# Side-chain substitutions in a minibinder against a bacterial response regulator

The binder covered a largely helical surface of a DNA-binding response regulator from Enterobacterales, where nonpolar side chains lay among polar and charged ones, with loops at the margins. All structures and binding effects described here were computed, and none was measured.

Target sequence, possibly a single domain: MEPFIYLIDDDQAIRCSLSSLLATMGWQTRAYESVLDFQQQMQEPQAISGCLLLDIRMPGKSGLLLLEEWQRQGLAIPVIIMTGHGNIDLCRRAFKNGAFEFLTKPIDADLLIETVSAALEHQHLLQKQRAENAELTDKLSTLSAREYEITLLIMEGKSSKEIAHDLTLSPRTVEAHRANLFAKLEINSLVKLITIYGGLLTKNMD

Starting binder, a 75-residue minibinder: MDAEELFKKFNEALKKFYKLSKKNKKKSRKILRYIAKKFLKYLYKFKDGNKEEGIKKFKELLKELREEIKKLEKE

The predicted pose of the binder on its target:
């Protein structure tokens, strides 16, 4: 199933025009007349795929405030802000709150297509990284408490002798644990432990 | 015809063109993109205060779209 281009704009003609243009790229759109309309129909913002085109100037509630709220909730897709004003302060606030890009009206058709294409590629890359991290996290979860402890000490650069001393184990027992954890993590060297798992292990140490 | 009705007729024509175009996607996609880009450009000109000129350009674009529909119906 292909990602959707979510579109929030209170102007029906704009929604129709942008949807028609995006359809020329084979992209499907889901258009909403307001933030409230989008929120009422959206069940899990973390589970959607694609990108969001958001008109920042809307009746009742600023689209910028919505972006701030969604950043806290962990919206899973890139947000492209559309506005009738090229206010530099609005741009700074939008990017600070995690907007992917900012487009000023009148929206240029070629720039819109280029920007949406870049947002979809960015979202695809993030999904790939999340899938890879989830797979690695699952492998780490197969480690016993002792194996995980030894993994962290290996990451600190400690030898099997030092680990044995620190944990009150024989060096032979440490080597057995090391062989088991390497097998569980599907690696064959310290270099691979560091390069594949290092980011996840460093984050968890904090 | 007022602007709101013109926009509705334009959107209906676009949907018809899209349905007819499924047989020749490459040629139809190029034409659809040309029409859709013009639609967006003229819509902004209409909203920027050039309402009579905008309506005129929309009517011309709708006529052009209907001519493309007729070409597809002959295929």

The binder's second helix made most of the initial contacts, running from target T24 past L21 and S17 to I14 and the K105–I107 loop. Its R33 and K37 formed salt bridges with target D110. Each trial altered the best design so far, called the template.

## Trial 1

With L32→N applied to the binder, predicted binding stayed about level. In the second helix, leucine had rested against target T24, which the more polar asparagine only grazed. That contact seemed to matter little in this design, and the template was unchanged.

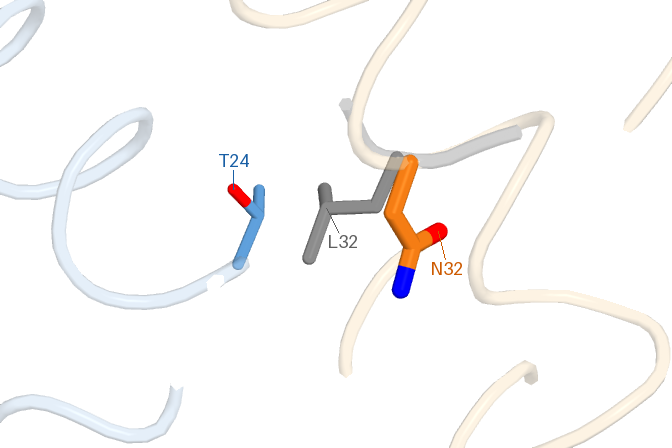
Binder L32→N beside target T24, with the old side chain in gray, the new one in orange and the target in blue. Throughout, dashed lines are the polar contacts of just the one model drawn; the text counts only contacts that most of the models share.

## Trial 2

The consequence of N11→D and A36→G together was greatly weakened predicted binding, with no reliable placement of the binder. In the first helix, N11 had only brushed target C16 and S20, while A36 in the second had packed against target L21. Glycine removes a methyl group and tends to destabilize helices, but the pair did not isolate its effect.

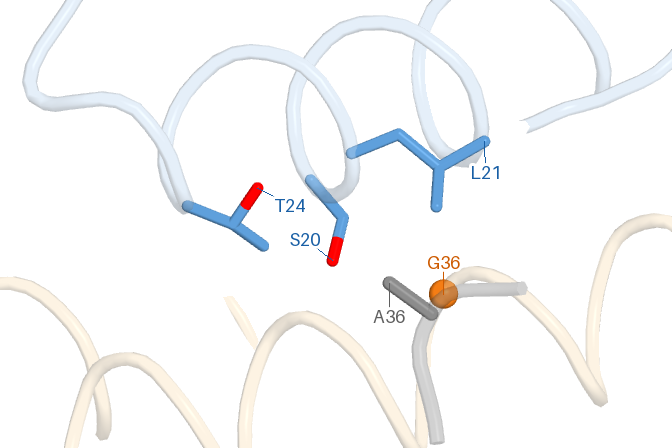
Binder A36→G near target S20, L21 and T24.

## Trial 3

According to the prediction, the Y44→W variant bound worse than the template. The binder's tyrosine had reached both target I14 and the loop residues K105, P106 and I107. Tryptophan kept the loop contacts but lost I14, suggesting that its larger ring fitted less well between helix and loop.

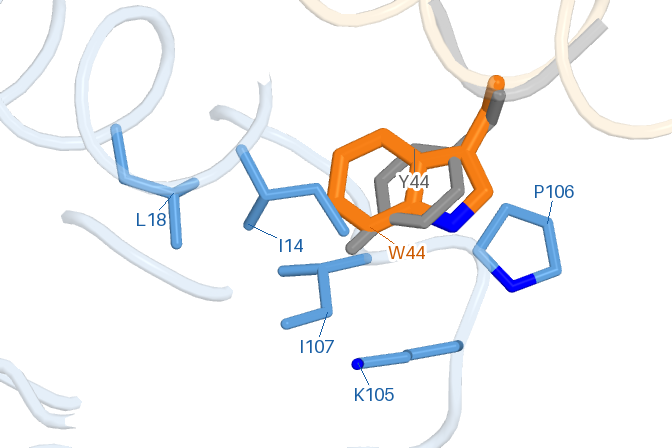
Binder Y44→W among target I14, L18, K105, P106 and I107.

## Trial 4

R33→L, F39→Y and L40→R were evaluated together, and the variant was predicted to bind far more weakly, without a dependable pose. Binder R33 had paired with target D110, F39 had lain on target S17, and L40 had packed against target L18, I107 and A109. Losing a salt bridge and pushing a charge into a nonpolar patch were both plausible costs, although the three effects could not be separated.

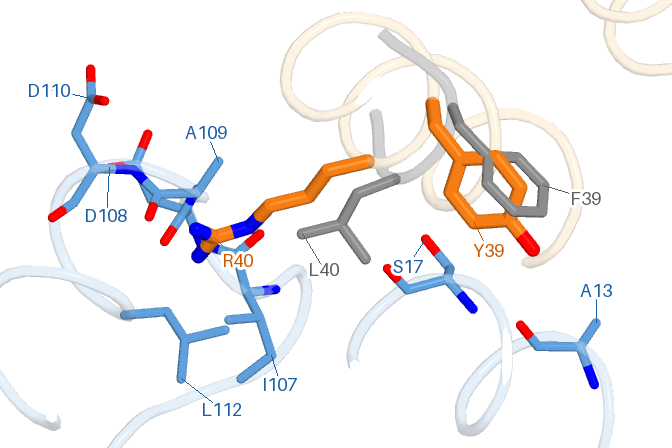
Binder L40→R and F39→Y, laid onto the earlier design's pose, near target S17, I107, A109 and D110.

## Trial 5

The variant combining N11→D, S21→A and A36→G performed far worse than the template in the prediction. Binder S21 lay in a loop and had no persistent contact with the target. Adding its replacement to the pair from trial 2 again left the complex without a credible pose.

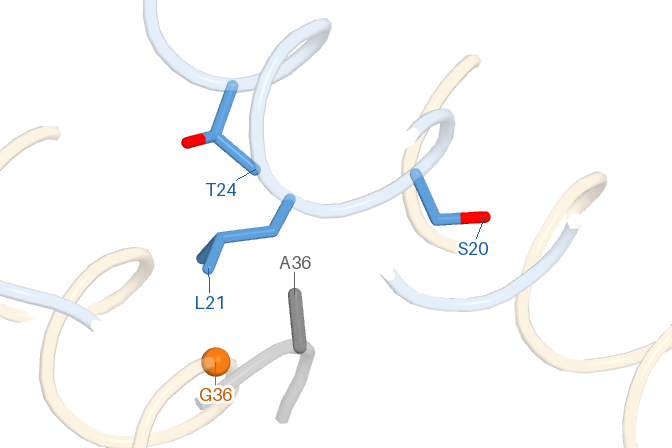
Binder A36→G alongside target S20, L21 and T24.

## Trial 6

When L14→M was introduced into the binder's first helix, predicted binding rose. Both side chains only skimmed target S20, and a backbone hydrogen bond from binder L40 to target S17 disappeared, so the contacts did not explain the gain. The M14 design became the template.

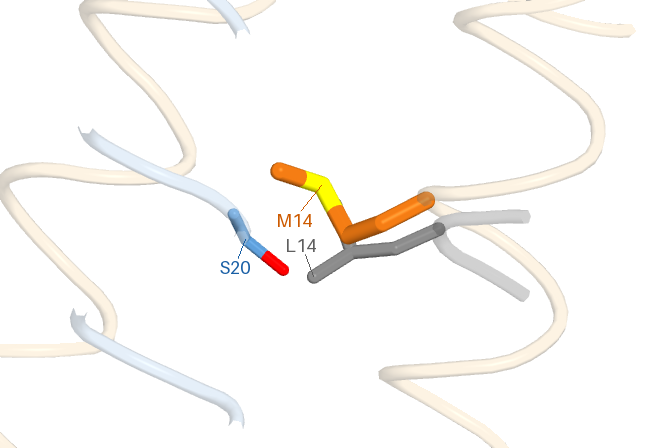
Binder L14→M next to target S20.

## Trial 7

Combining R33→V, F39→Q and L43→F sharply weakened predicted binding and left the pose unresolved. In this template, R33 had hydrogen-bonded to target T24, including its backbone, which valine's side chain cannot do. Glutamine removed the aromatic ring over target S17, and phenylalanine added bulk where leucine had met target A13 and I14. Any of these might have contributed.

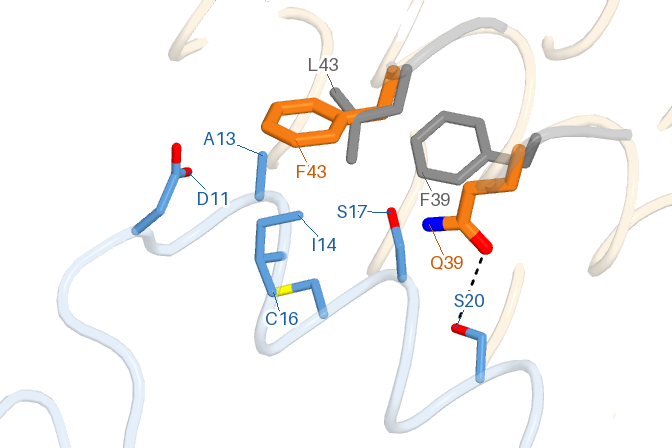
Binder L43→F and F39→Q near target A13, I14, C16 and S17.

## Trial 8

According to the prediction, L32→N on the M14 template bound worse than that template. Asparagine packed against target T24 as leucine had, and binder L40 regained its backbone hydrogen bond to target S17. The contacts offered no reason for the decline, and comparison with trial 1 suggested that the cost depended on the surrounding design.

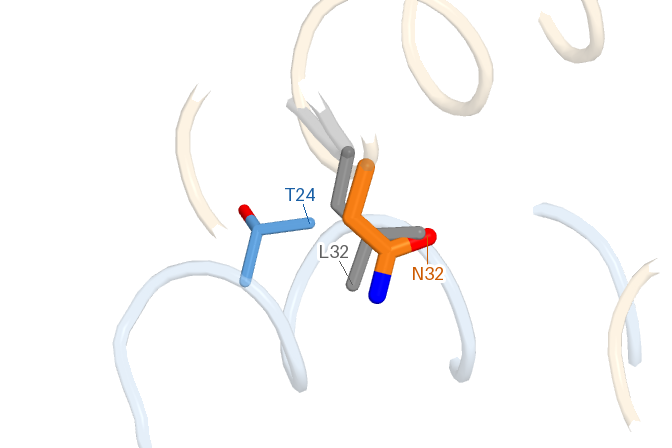
Binder L32→N adjacent to target T24.

## Trial 9

L43→I was evaluated alone and was predicted to bind more weakly than the template. Isoleucine kept the contact with target A13 but lost target I14. Binder Y44 gained a hydrogen bond to the backbone of target I107, while R33 lost its bonds to target T24. Branching close to the backbone may have altered how the helix sat.

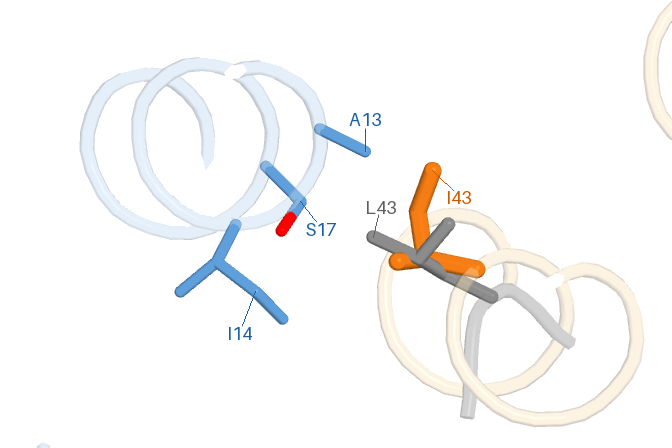
Binder L43→I facing target A13, I14 and S17.

## Trial 10

The variant carrying N24→A and L43→A performed better than the template in the prediction, and both substitutions were carried forward. Binder position 24 had no lasting target contact in either form, whereas A43 still reached target A13 and I14. In the first helix, E4 and F7 gained contact with target Q12, and F7 also with target C16. Binder R33 lost its hydrogen bonds to target T24, and K47 its salt bridge to target D11. A smaller residue at 43 may have let the binder settle differently, but A24 could also have helped by stabilizing the second helix.

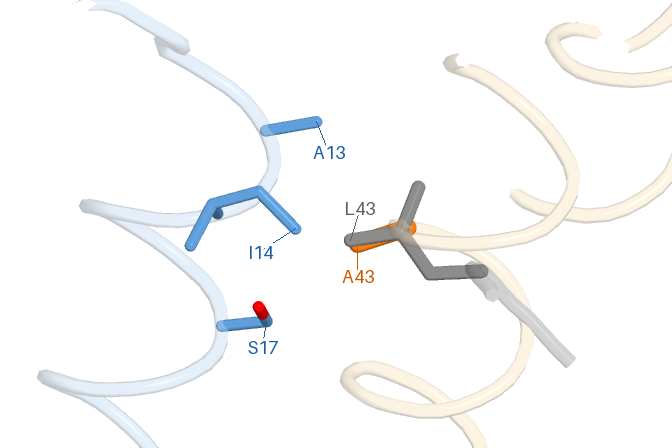
Binder L43→A opposite target A13, I14 and S17.

## Trial 11

With F39→L and A43→Y applied, predicted binding fell steeply and no trustworthy pose emerged. Binder F39 had spread across target C16, S17 and S20, a span that leucine might cover poorly. Tyrosine placed a large ring where alanine had sufficed against target A13 and I14. As in trial 7, both positions changed at once, so neither could be blamed alone.

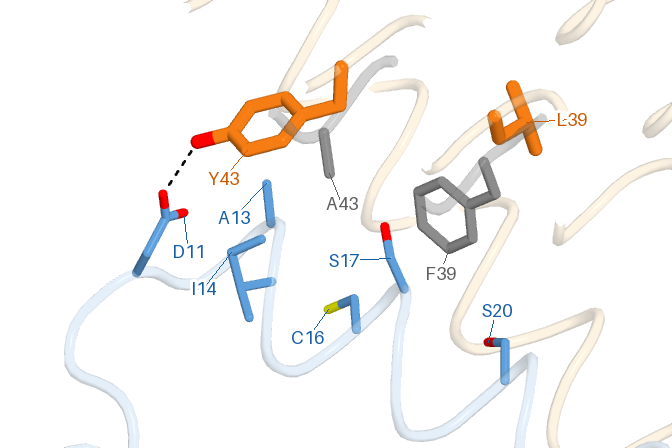
Binder A43→Y and F39→L near target A13, I14, C16, S17 and S20.

## Trial 12

The consequence of E4→S was essentially preserved predicted binding. Near the start of the binder's first helix, glutamate's packing against target Q12 gave way to a hydrogen bond from serine to the same residue. The exchange appeared even, and the template kept E4.

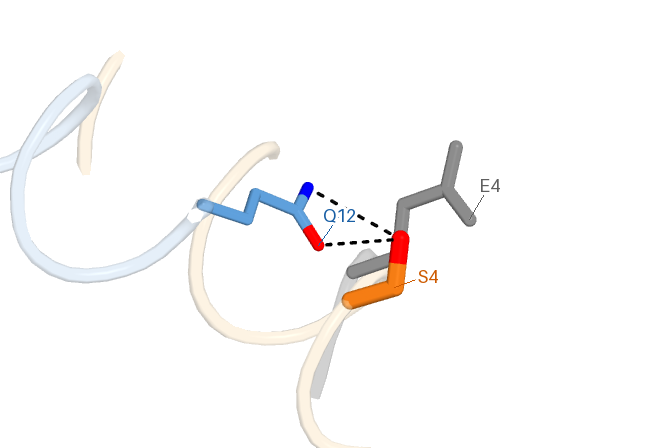
Binder E4→S beside target Q12.

## Trial 13

According to the prediction, the variant with K8→E, N11→D and K15→H bound better than the template, which it replaced. All three lay in the first helix, and positions 8 and 15 made no stable target contact before or after. D11 lost the asparagine's hydrogen bond to target S20 and only brushed target C16. Elsewhere, binder F10 gained target C16, Y18 moved from target T24 and G26 to Q28, and R33 recovered its bond to the backbone of target T24, while L32 drew away from that residue.

The binder's more negative charge might have favored this rearrangement, but no single substitution could be credited. The result did suggest that N11→D alone had not caused the losses in trials 2 and 5.

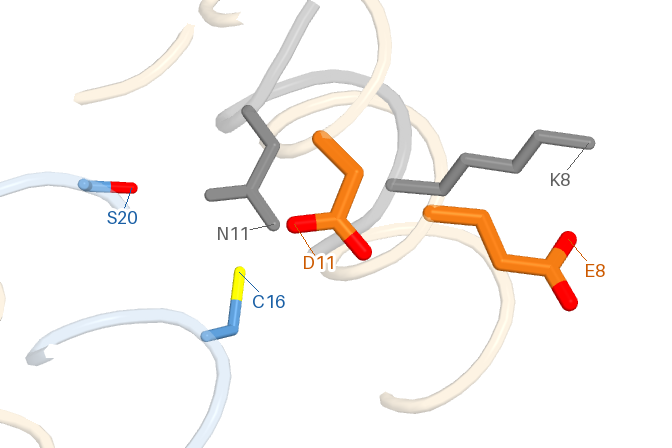
Binder N11→D and K8→E, with target C16 and S20.

## Trial 14

Evaluated together, L32→N, A36→G and F46→Y gave a binder predicted to bind more weakly than the template. N32 and Y46 packed more closely on target T24 and A13, respectively, and binder D11 gained a hydrogen bond to target S20. Glycine, however, lost alanine's packing on target S20 and scarcely reached target L21, while binder F10 left target C16. The new contacts apparently did not offset these losses.

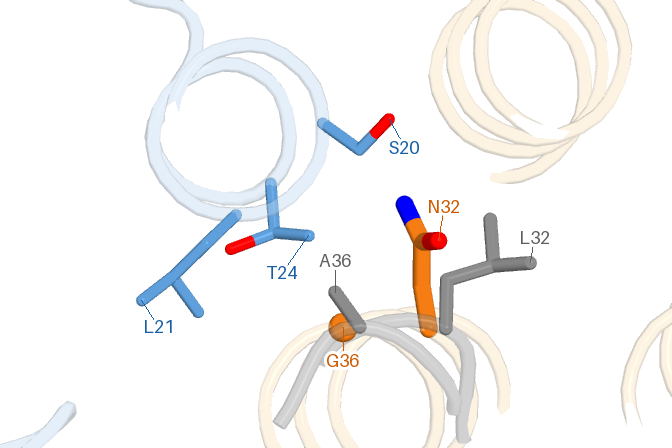
Binder A36→G and L32→N near target S20, L21 and T24.

## Trial 15

The variant with L32→N and K70→E performed worse than the template in the prediction. Position 32 only grazed target T24 in either form, and position 70, in the third helix, made no regular target contact. Binder F10 lost target C16, Y18 left target Q28, and R33 lost its bond to the backbone of target T24. The cause seemed indirect, perhaps involving the binder's own fold.

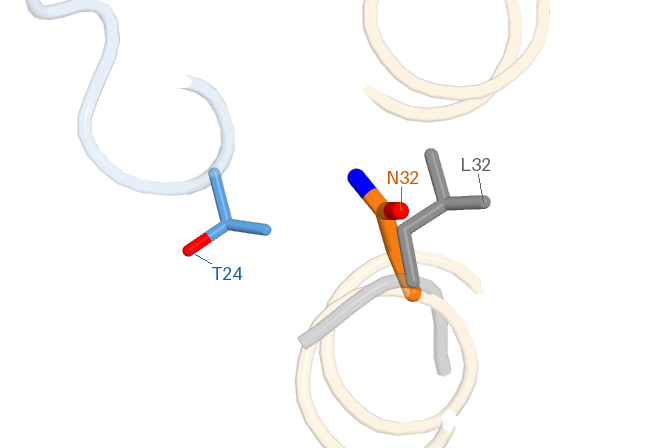
Binder L32→N close to target T24.

## Trial 16

When A36→G alone was applied, predicted binding dropped sharply. Alanine had packed against target S20 and L21, whereas glycine retained only a faint contact with L21, and binder F10 again lost target C16. Lost packing and a more flexible helix were the likely causes. This isolated substitution also offered an explanation for the declines in trials 2, 5 and 14.

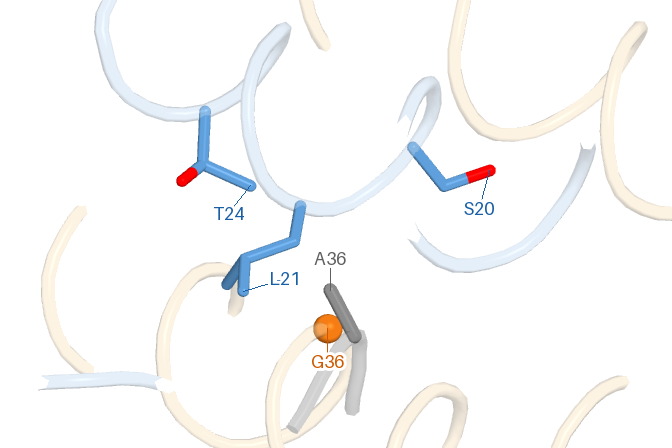
Binder A36→G across from target S20, L21 and T24.

## The final design and the target's preferences

The best design came from trial 13 and carried K8→E, N11→D, L14→M, K15→H, N24→A and L43→A. It was predicted to bind far better than the starting binder, with a confidently modelled interface.

Final binder: MDAEELFEKFDEAMHKFYKLSKKAKKKSRKILRYIAKKFLKYAYKFKDGNKEEGIKKFKELLKELREEIKKLEKE

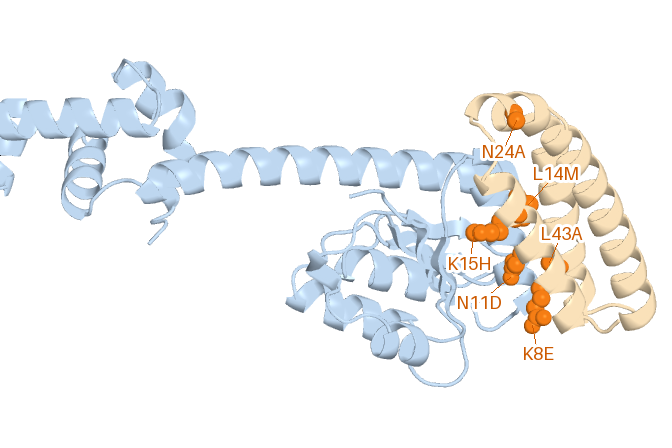
The whole final complex, with the target in pale blue, the binder in pale orange and side chains that differ from the start as orange spheres.

The predictions favored a second helix that combined small and large nonpolar side chains. Alanine at 36, against target S20 and L21, had the clearest support. Alanine also suited position 43, over target A13, although it was never tested alone. The larger residues were F39 across target C16, S17 and S20, L40 against target S17, L18 and A109, and Y44 between target I14 and the K105–I107 loop. On either side, R33 hydrogen-bonded to target T24 and K37 paired with target D110. Support for positions 33, 39 and 40 came from combined substitutions, and K37 was never varied.

The first helix extended the interface with aromatic residues, F7 and F10 around target C16 and Y18 at target Q28. Methionine was preferred to leucine at 14, beside target S20, while position 4 accepted glutamate or serine. The predictions argued against glycine at 36, tryptophan at 44, isoleucine at 43 and, in later templates, asparagine at 32. Less directly, they disfavored aromatic rings at 43, a charge at 40, and the loss of R33 or F39.